Interviewer: The target is a response regulator from Alphaproteobacteria, possibly a single domain of it: MRTIAVVDDSPSMLQGLGRLLSAHGFHVRTFASAEAFLEAYVECEADCLLLDIHLGGISGIDLQRQLIALGSELPVIMMTAIHNEVTRQEAFDAGCVAYLKKPFLSKLLIDAIGRIP

The starting binder is a nanobody: EVQLVESGGGLVQPGGSLRLSCAASGFKYFGRNVIGWVRRAPGKGEELVARIIVGPGTTYYADSVKGRFTISADISKNTAYLQMNSLRVEDTAVYYCARLSLFATSPDDARIWGQGTLVTVSS

Computed backbone of the complex, before any changes:
């Protein structure tokens, strides 16, 4: 069973994504901040990170850069509500495997996770 | 289940060397871990002597062992090592391998412990 970590500072988004991903057979760990995820990073053993770009503390892109510096190969799917070409380019330059604009269809998320080997 | 098993302890004369090993099992992603060595000497508290963030190889050493001890890890073998050189009588202790949190600075940050291996430095 694959573990999906979700980082988003919206409680309703975490709740909804938690329900969606659990319904598709995933074990889900949710985090309200990048900092909370980093504290759990060692024990979480997530197989995929679903990551909001715009967080109240450390940004999603900064979190991904920190993970790369830690030697992590954790696949990251980015989410954002804000259309910004600079941010999109930064996300792909940082190595995210997919980039989803909110709101997105559940199928798009599930398909993106399915493309991770 | 996650386990850490230490080996390599023994009796050595001052100025000598020992290499401790910490074999890890049950970890899905060993490279994400922070592994440390904590020692407990008779009549003394616990001291975190060294730690490594396994993936990047980033290390920390207590002042008491800097320049004498080297921590390393081999991800392919799921094993961490402590090379102890220029050993002194005050290094005599039981040495424990421990899994630590990402930001660990003290023995209180240990989450999983091995059983320990005794190092005795005596002439």
């Amino acid at each position: 069973m694959r573990t999906i970590a979700v980082v988003d500072d919206s409680p309703s988004m975490l709740q909804g994504l938690g329900r969606l991903l659990s319904a598709h057979g995933f074990h889900v760990r949710t985090f309200a901040s990048a900092e909370a995820f980093l504290e759990a990073y060692v024990e979480c053993e997530a197989d995929c990170l679903l990551l909001d770009i715009h967080l109240g503390g450390i940004s999603g892109i900064d979190l991904q850069r920190q993970l790369i510096a830690l030697g992590s190969e954790l696949p990251v799917i980015m989410m954002t509500a804000i259309h910004n070409e600079v941010t999109r380019q930064e996300a792909f330059d940082a190595g995210c495997v997919a980039y989803l604009k909110k709101p997105f269809l559940s199928k798009l998320l599930i398909d993106a996770i399915g493309r991770i080997p | 289940e996650v386990q850490l098993v230490e080996s390599g302890g023994g009796l050595v004369q001052p100025g000598g060397s020992l290499r401790l090993s910490c074999a890890a099992s049950g970890f899905k992603y060993f490279g994400r871990n922070v592994i440390g060595w904590v020692r407990r000497a008779p009549g003394k508290g616990e001291e975190l002597v060294a730690r490594i963030i396994v993936g990047p190889g980033t290390t920390y050493y207590a002042d008491s062992v800097k320049g004498r001890f080297t921590i390393s890890a081999d991800i392919s073998k799921n094993t961490a090592y402590l090379q102890m050189n220029s050993l002194r009588v005050e290094d005599t202790a039981v040495y424990y391998c421990a899994r630590l949190s990402l930001f660990a600075t003290s023995p209180d940050d240990a989450r999983i412990w091995g059983q320990g291996t005794l190092v005795t430095v005596s002439s």

Where do they meet?

Designer: Every structure and effect on binding here is a computational prediction, not a measurement. Numbering runs sequentially along each chain, with no antibody scheme. The target's helices offer a largely hydrophobic patch of L38, Y41, V42 and L70, beside loops carrying acidic E45, D47 and E73.

In the binder's CDR1, K28 and Y29 engage target E45 and D47, while R32 lies against target Y41 and hydrogen-bonds to the A46 backbone. CDR2's I53 and P56 rest on target L70. In CDR3, R99 meets target V42 and E43, L102 spans target L38 and L70, and F103 also touches that L38.

Interviewer: Would you keep the binder mutant G55D or drop it?

Designer: Drop it; predicted binding suffers badly. Glycine at this CDR2 position only grazes target L70, and aspartate does no more, while binder F103 loses contact with target L38. The loop may need glycine's backbone freedom.

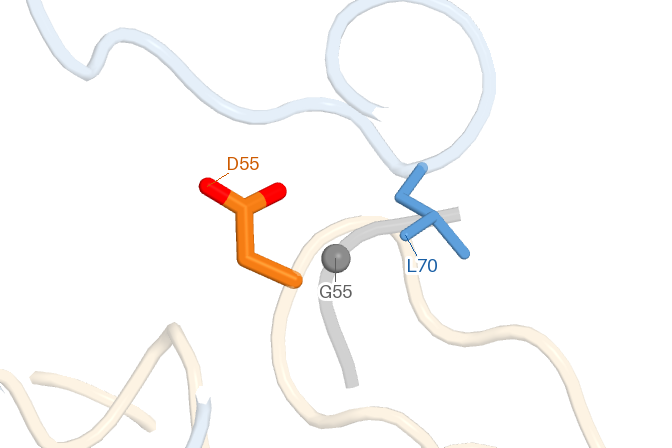
G55D beside target L70, with the old side chain gray, the new one orange and target residues blue. Each close-up shows one of several predicted models, with close polar atoms joined by dashes; the text counts only contacts that most of the models share.

Interviewer: Is G55Y likely to make the binder stickier?

Designer: No, it is predicted to be less sticky. Tyrosine reaches target G71, and binder Y29 gains packing against target D47. Those added contacts don't explain the decline, which may again reflect losing glycine.

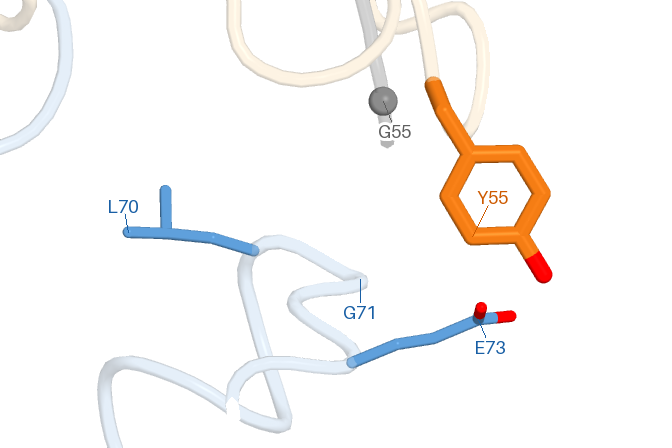
G55Y with target L70, G71 and E73.

Interviewer: Does Y29H+P56T make it bind better?

Designer: No, modelled binding is far worse. In the incumbent, our best design so far, Y29 hydrogen-bonds to target E45 and D47, and P56 rests on target L70. The mutant cannot be placed reliably on the target, and neither mutation can be blamed alone.

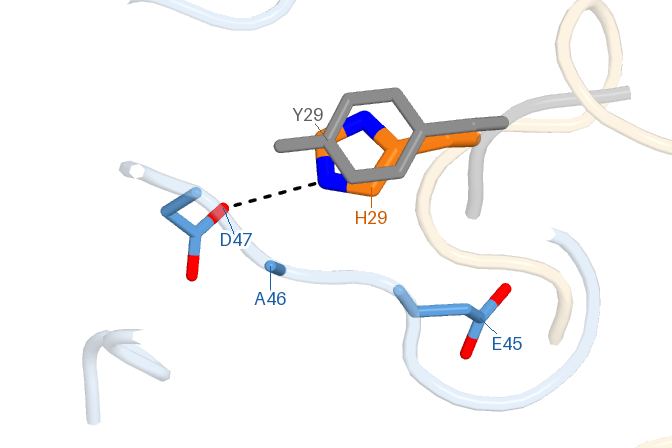
Y29H with target E45, A46 and D47.

Interviewer: Briefly, I53W and binding?

Designer: The prediction is a severe impairment. Binder I53 sits against target L70, a natural pairing of aliphatic side chains. With tryptophan, no dependable arrangement emerges, perhaps because the ring is too large for that space.

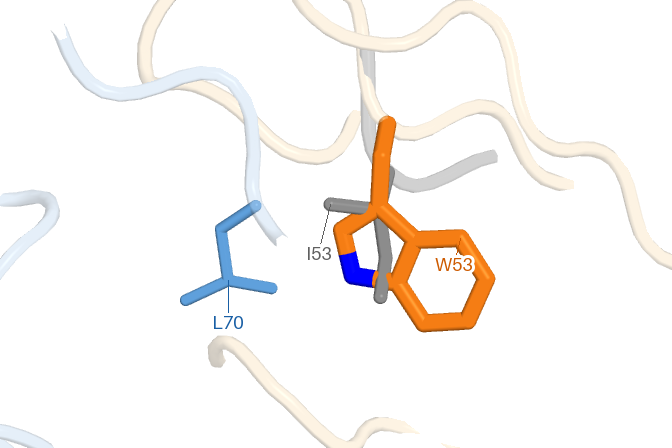
I53W with target L70.

Interviewer: Keep or drop P56M?

Designer: Drop it; computed binding weakens. Proline touches target L70, whereas methionine spreads across A69, L70 and G71, and binder Y29 adds packing on target D47. The wider contact doesn't account for the loss, though a compact residue may suit this loop better.

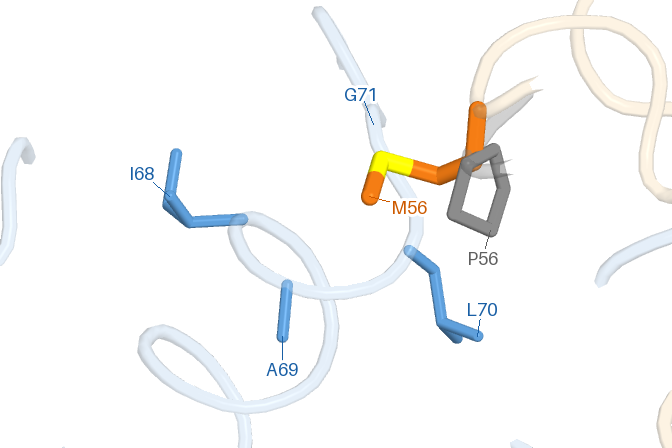
P56M with target I68, A69, L70 and G71.

Interviewer: Is K28N likely to tighten the binder's hold?

Designer: No, I expect a much looser hold. Lysine makes a salt bridge with target D47, along with packing and a backbone hydrogen bond to E45. Asparagine is shorter and neutral, so it cannot form that bridge, which may be why the mutant's placement becomes uncertain.

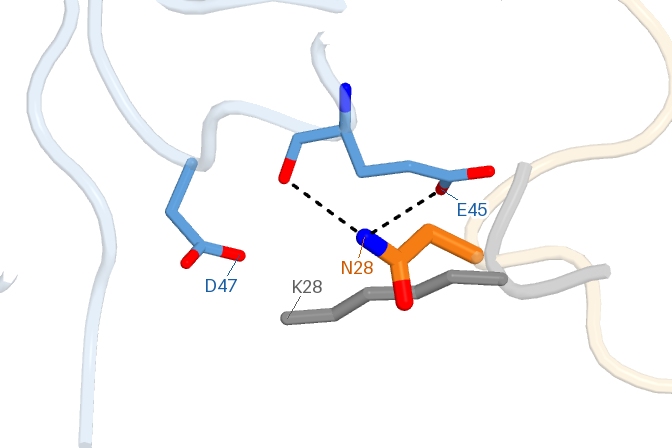
K28N with target E45 and D47.

Interviewer: Does Y29V improve binding?

Designer: No, predicted binding falls sharply, with no trustworthy bound structure. Tyrosine lies against target E45 and hydrogen-bonds to both it and D47. Valine has neither the ring nor the hydroxyl, so it probably serves this acidic loop poorly.

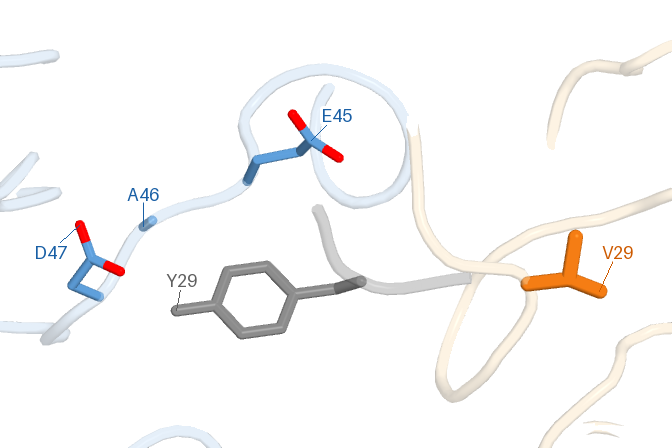
Y29V laid onto the earlier design's pose, with target E45, A46 and D47.

Interviewer: In brief, what does S101R do to binding?

Designer: It improves it, by prediction. Serine in CDR3 has no consistent partner, while the long, positive arginine forms a salt bridge with target E39. That apparently outweighs binder F103 losing its contact with target L38. This mutant becomes the incumbent.

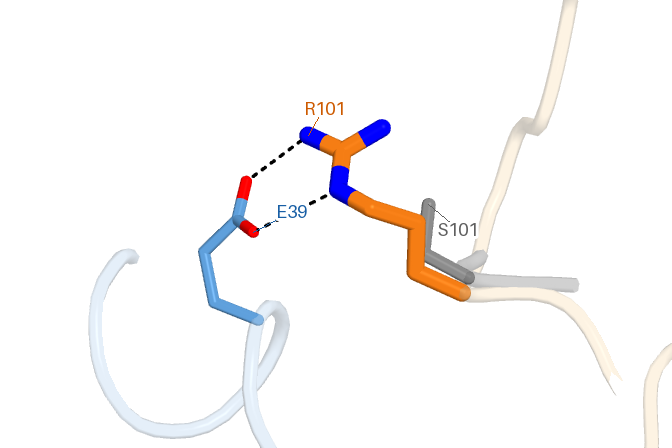
S101R with target E39.

Interviewer: From there, would you keep R101K or drop it?

Designer: Either way; expected binding hardly shifts. Lysine preserves the salt bridge with target E39, suggesting that positive charge matters more here than arginine's particular shape. The incumbent retains R101.

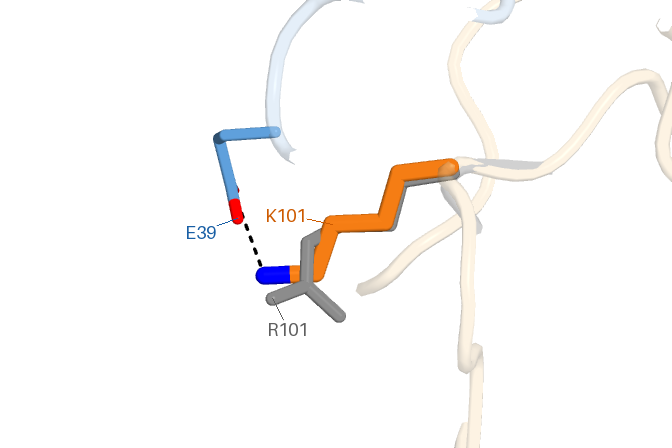
R101K with target E39.

Interviewer: Is V54I+P56S likely to be stickier?

Designer: Yes, it is predicted to be stickier, and both mutations carry forward. Binder position 54 makes no lasting target contact before or after. Serine keeps proline's packing on target L70 and adds a backbone-to-backbone hydrogen bond with it. Unlike proline, serine has an amide hydrogen and a flexible backbone, which could help, but its contribution cannot be separated from that of V54I.

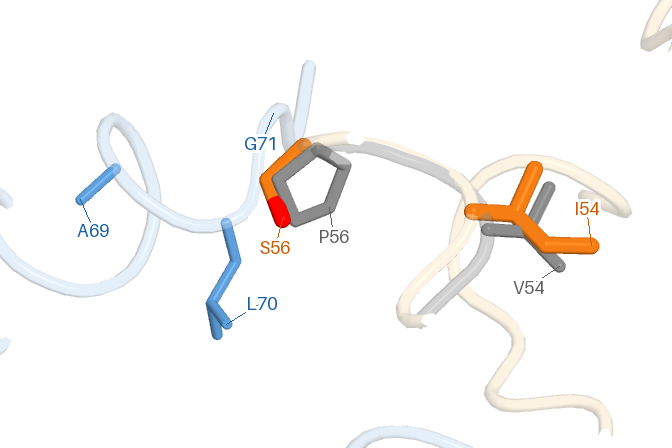
V54I+P56S with target A69, L70 and G71.

Interviewer: Does R32Q+L102K bind the target better?

Designer: No, it is computed to bind far worse, and its position on the target is unresolved. Binder R32 lies against target Y41 and L74 and bonds to the A46 backbone, while binder L102 covers target L38 and L70. Shortening and neutralizing the arginine could hurt, as could putting a charge between leucines.

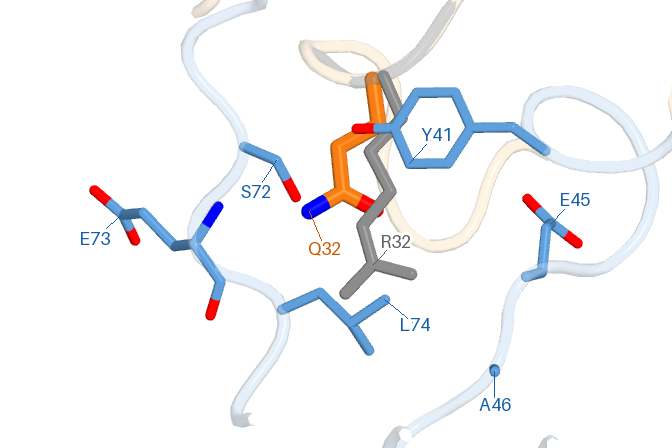
R32Q with target Y41, E45, A46, S72, E73 and L74.

Interviewer: Briefly, G55L and binding?

Designer: Modelled binding is greatly impaired. Glycine just brushes target L70 and G71, while leucine settles against G71. That hydrophobic addition seems not to repay whatever the loop loses with glycine.

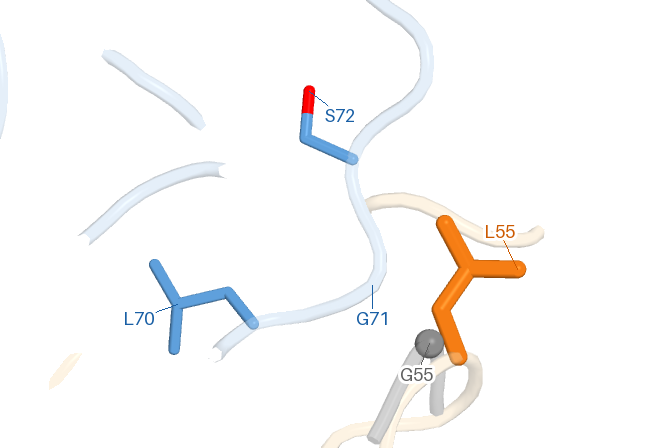
G55L with target L70, G71 and S72.

Interviewer: Would you keep or drop G55R?

Designer: Drop it; the predicted loss is large. Arginine goes beyond glycine's faint contacts, packing against target G71 and E73 and forming a salt bridge with E73. However, binder S56 loses its backbone hydrogen bond to target L70, so the new bridge may come at the cost of CDR2's shape.

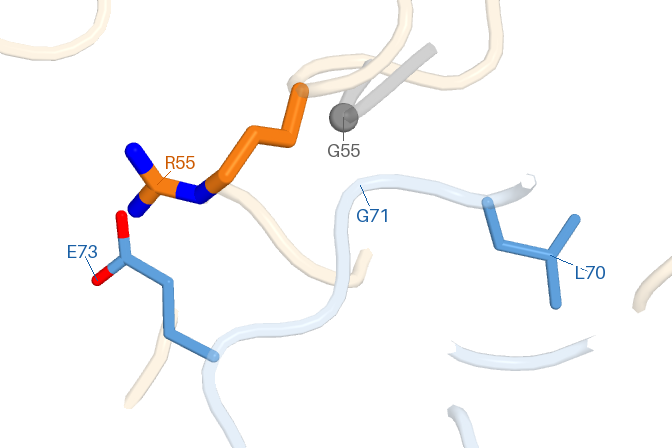
G55R with target L70, G71 and E73.

Interviewer: Is V34Q+L100W likely to strengthen binding?

Designer: No, binding is expected to be much weaker. V34 in CDR1 and L100 in CDR3 both skim target V42. Neither replacement holds a target contact, and binder L102 comes away from target L38. One or both original residues may support the binding loops from behind.

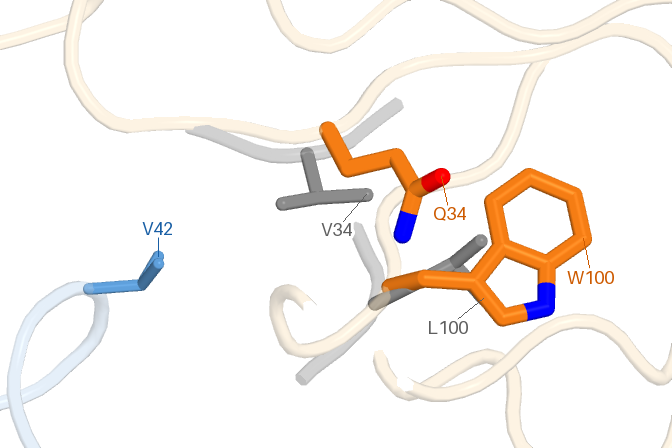
V34Q+L100W with target V42.

Interviewer: Does G31R make it bind better?

Designer: Yes, predicted binding goes up, making this the incumbent. Glycine at this CDR1 position has no regular partner. Arginine hydrogen-bonds to the target's G71 backbone, lies along S72 and E73, and forms a salt bridge with E73. Binder R32 also gains packing and a backbone hydrogen bond at target S72, and binder L102 reaches target Y41. This position seems able to engage E73 without the disruption seen with G55R.

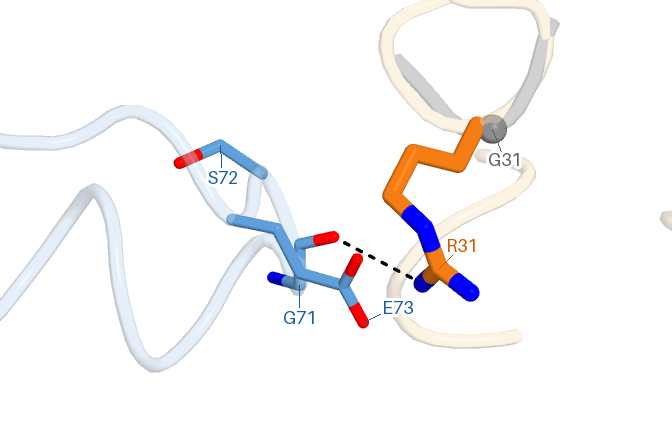
G31R with target G71, S72 and E73.

Interviewer: In short, how does R32L+L102V affect binding?

Designer: It impairs computed binding heavily, leaving no convincing complex. Binder R32 now packs against target Y41, S72 and L74 and bonds to the A46 and S72 backbones, whereas leucine's side chain cannot hydrogen-bond. Valine may also be too short to span target L38, Y41 and L70 as binder L102 does. Either mutation, or both, could be responsible.

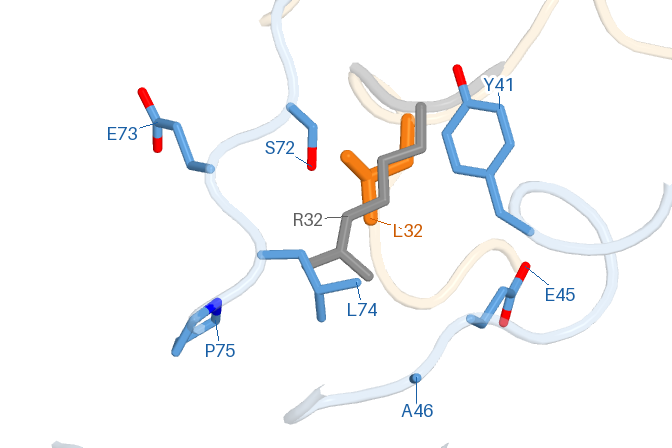
R32L with target Y41, E45, A46, S72, E73, L74 and P75.

Interviewer: Keep S56F or drop it?

Designer: Drop it; predicted binding suffers greatly. Phenylalanine retains serine's packing and backbone bond with target L70 and adds contact with A69. But binder R31 loses its packing on target S72, and binder R32 loses its hydrogen bond there. Bulk in CDR2 may unsettle CDR1's fit.

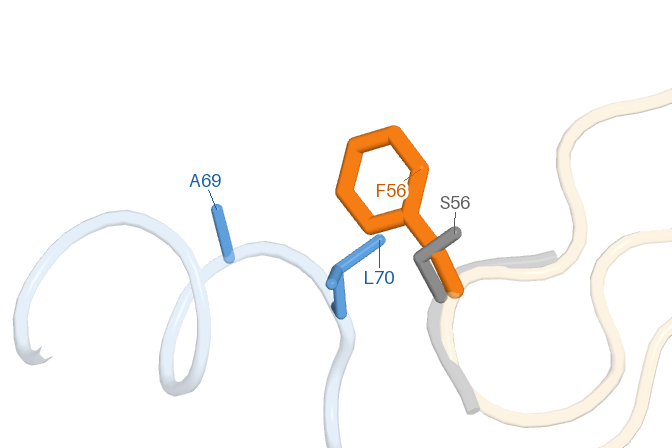
S56F with target A69 and L70.

Interviewer: Which design comes out best overall?

Designer: The one carrying G31R+V54I+P56S+S101R: EVQLVESGGGLVQPGGSLRLSCAASGFKYFRRNVIGWVRRAPGKGEELVARIIIGSGTTYYADSVKGRFTISADISKNTAYLQMNSLRVEDTAVYYCARLRLFATSPDDARIWGQGTLVTVSS

It is predicted to bind far better than the starting nanobody, and its interface is modelled with confidence.

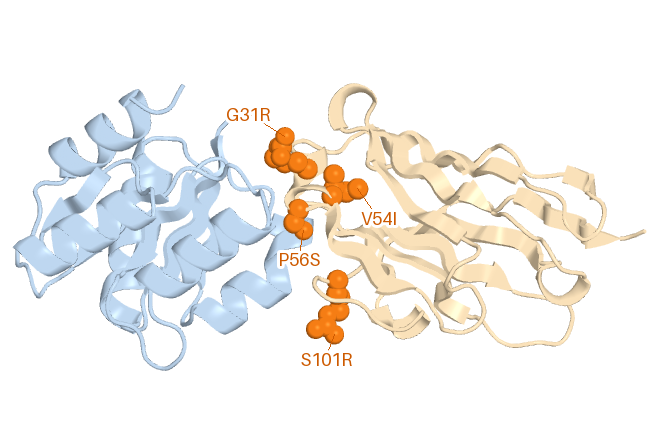
The whole final complex, with the target pale blue, the binder pale orange and the side chains of G31R+V54I+P56S+S101R as orange spheres.

Interviewer: So what does this target want from a binder?

Designer: The predictions favor positive side chains around an aliphatic center. On the binder, K28 pairs with target D47, R31 with target E73, and arginine or lysine at 101 can pair with target E39, although that bridge is not among the final model's main contacts. Binder Y29 supplies a ring and hydrogen bonds to the acidic loop. Binder R32 and R99 combine packing with bonds to the target backbone, the former at A46 and S72, the latter at V42.

At the center, they favor binder I53 and L102 against target L70, with L102 also covering target L38 and Y41. A small residue at binder 56 that bonds to the L70 backbone fits well, here serine accompanied by I54. The case for R32 and L102 rests on their contacts and on paired mutations only.

They disfavor replacing binder G55, adding bulk at 53 or 56, shortening K28 or Y29, and swapping V34 and L100 together for larger residues. Extra contacts alone do not ensure better predicted binding. A positive side chain seems to help most where it reaches a target acid from a previously unengaged position and leaves the existing hydrogen bonds intact.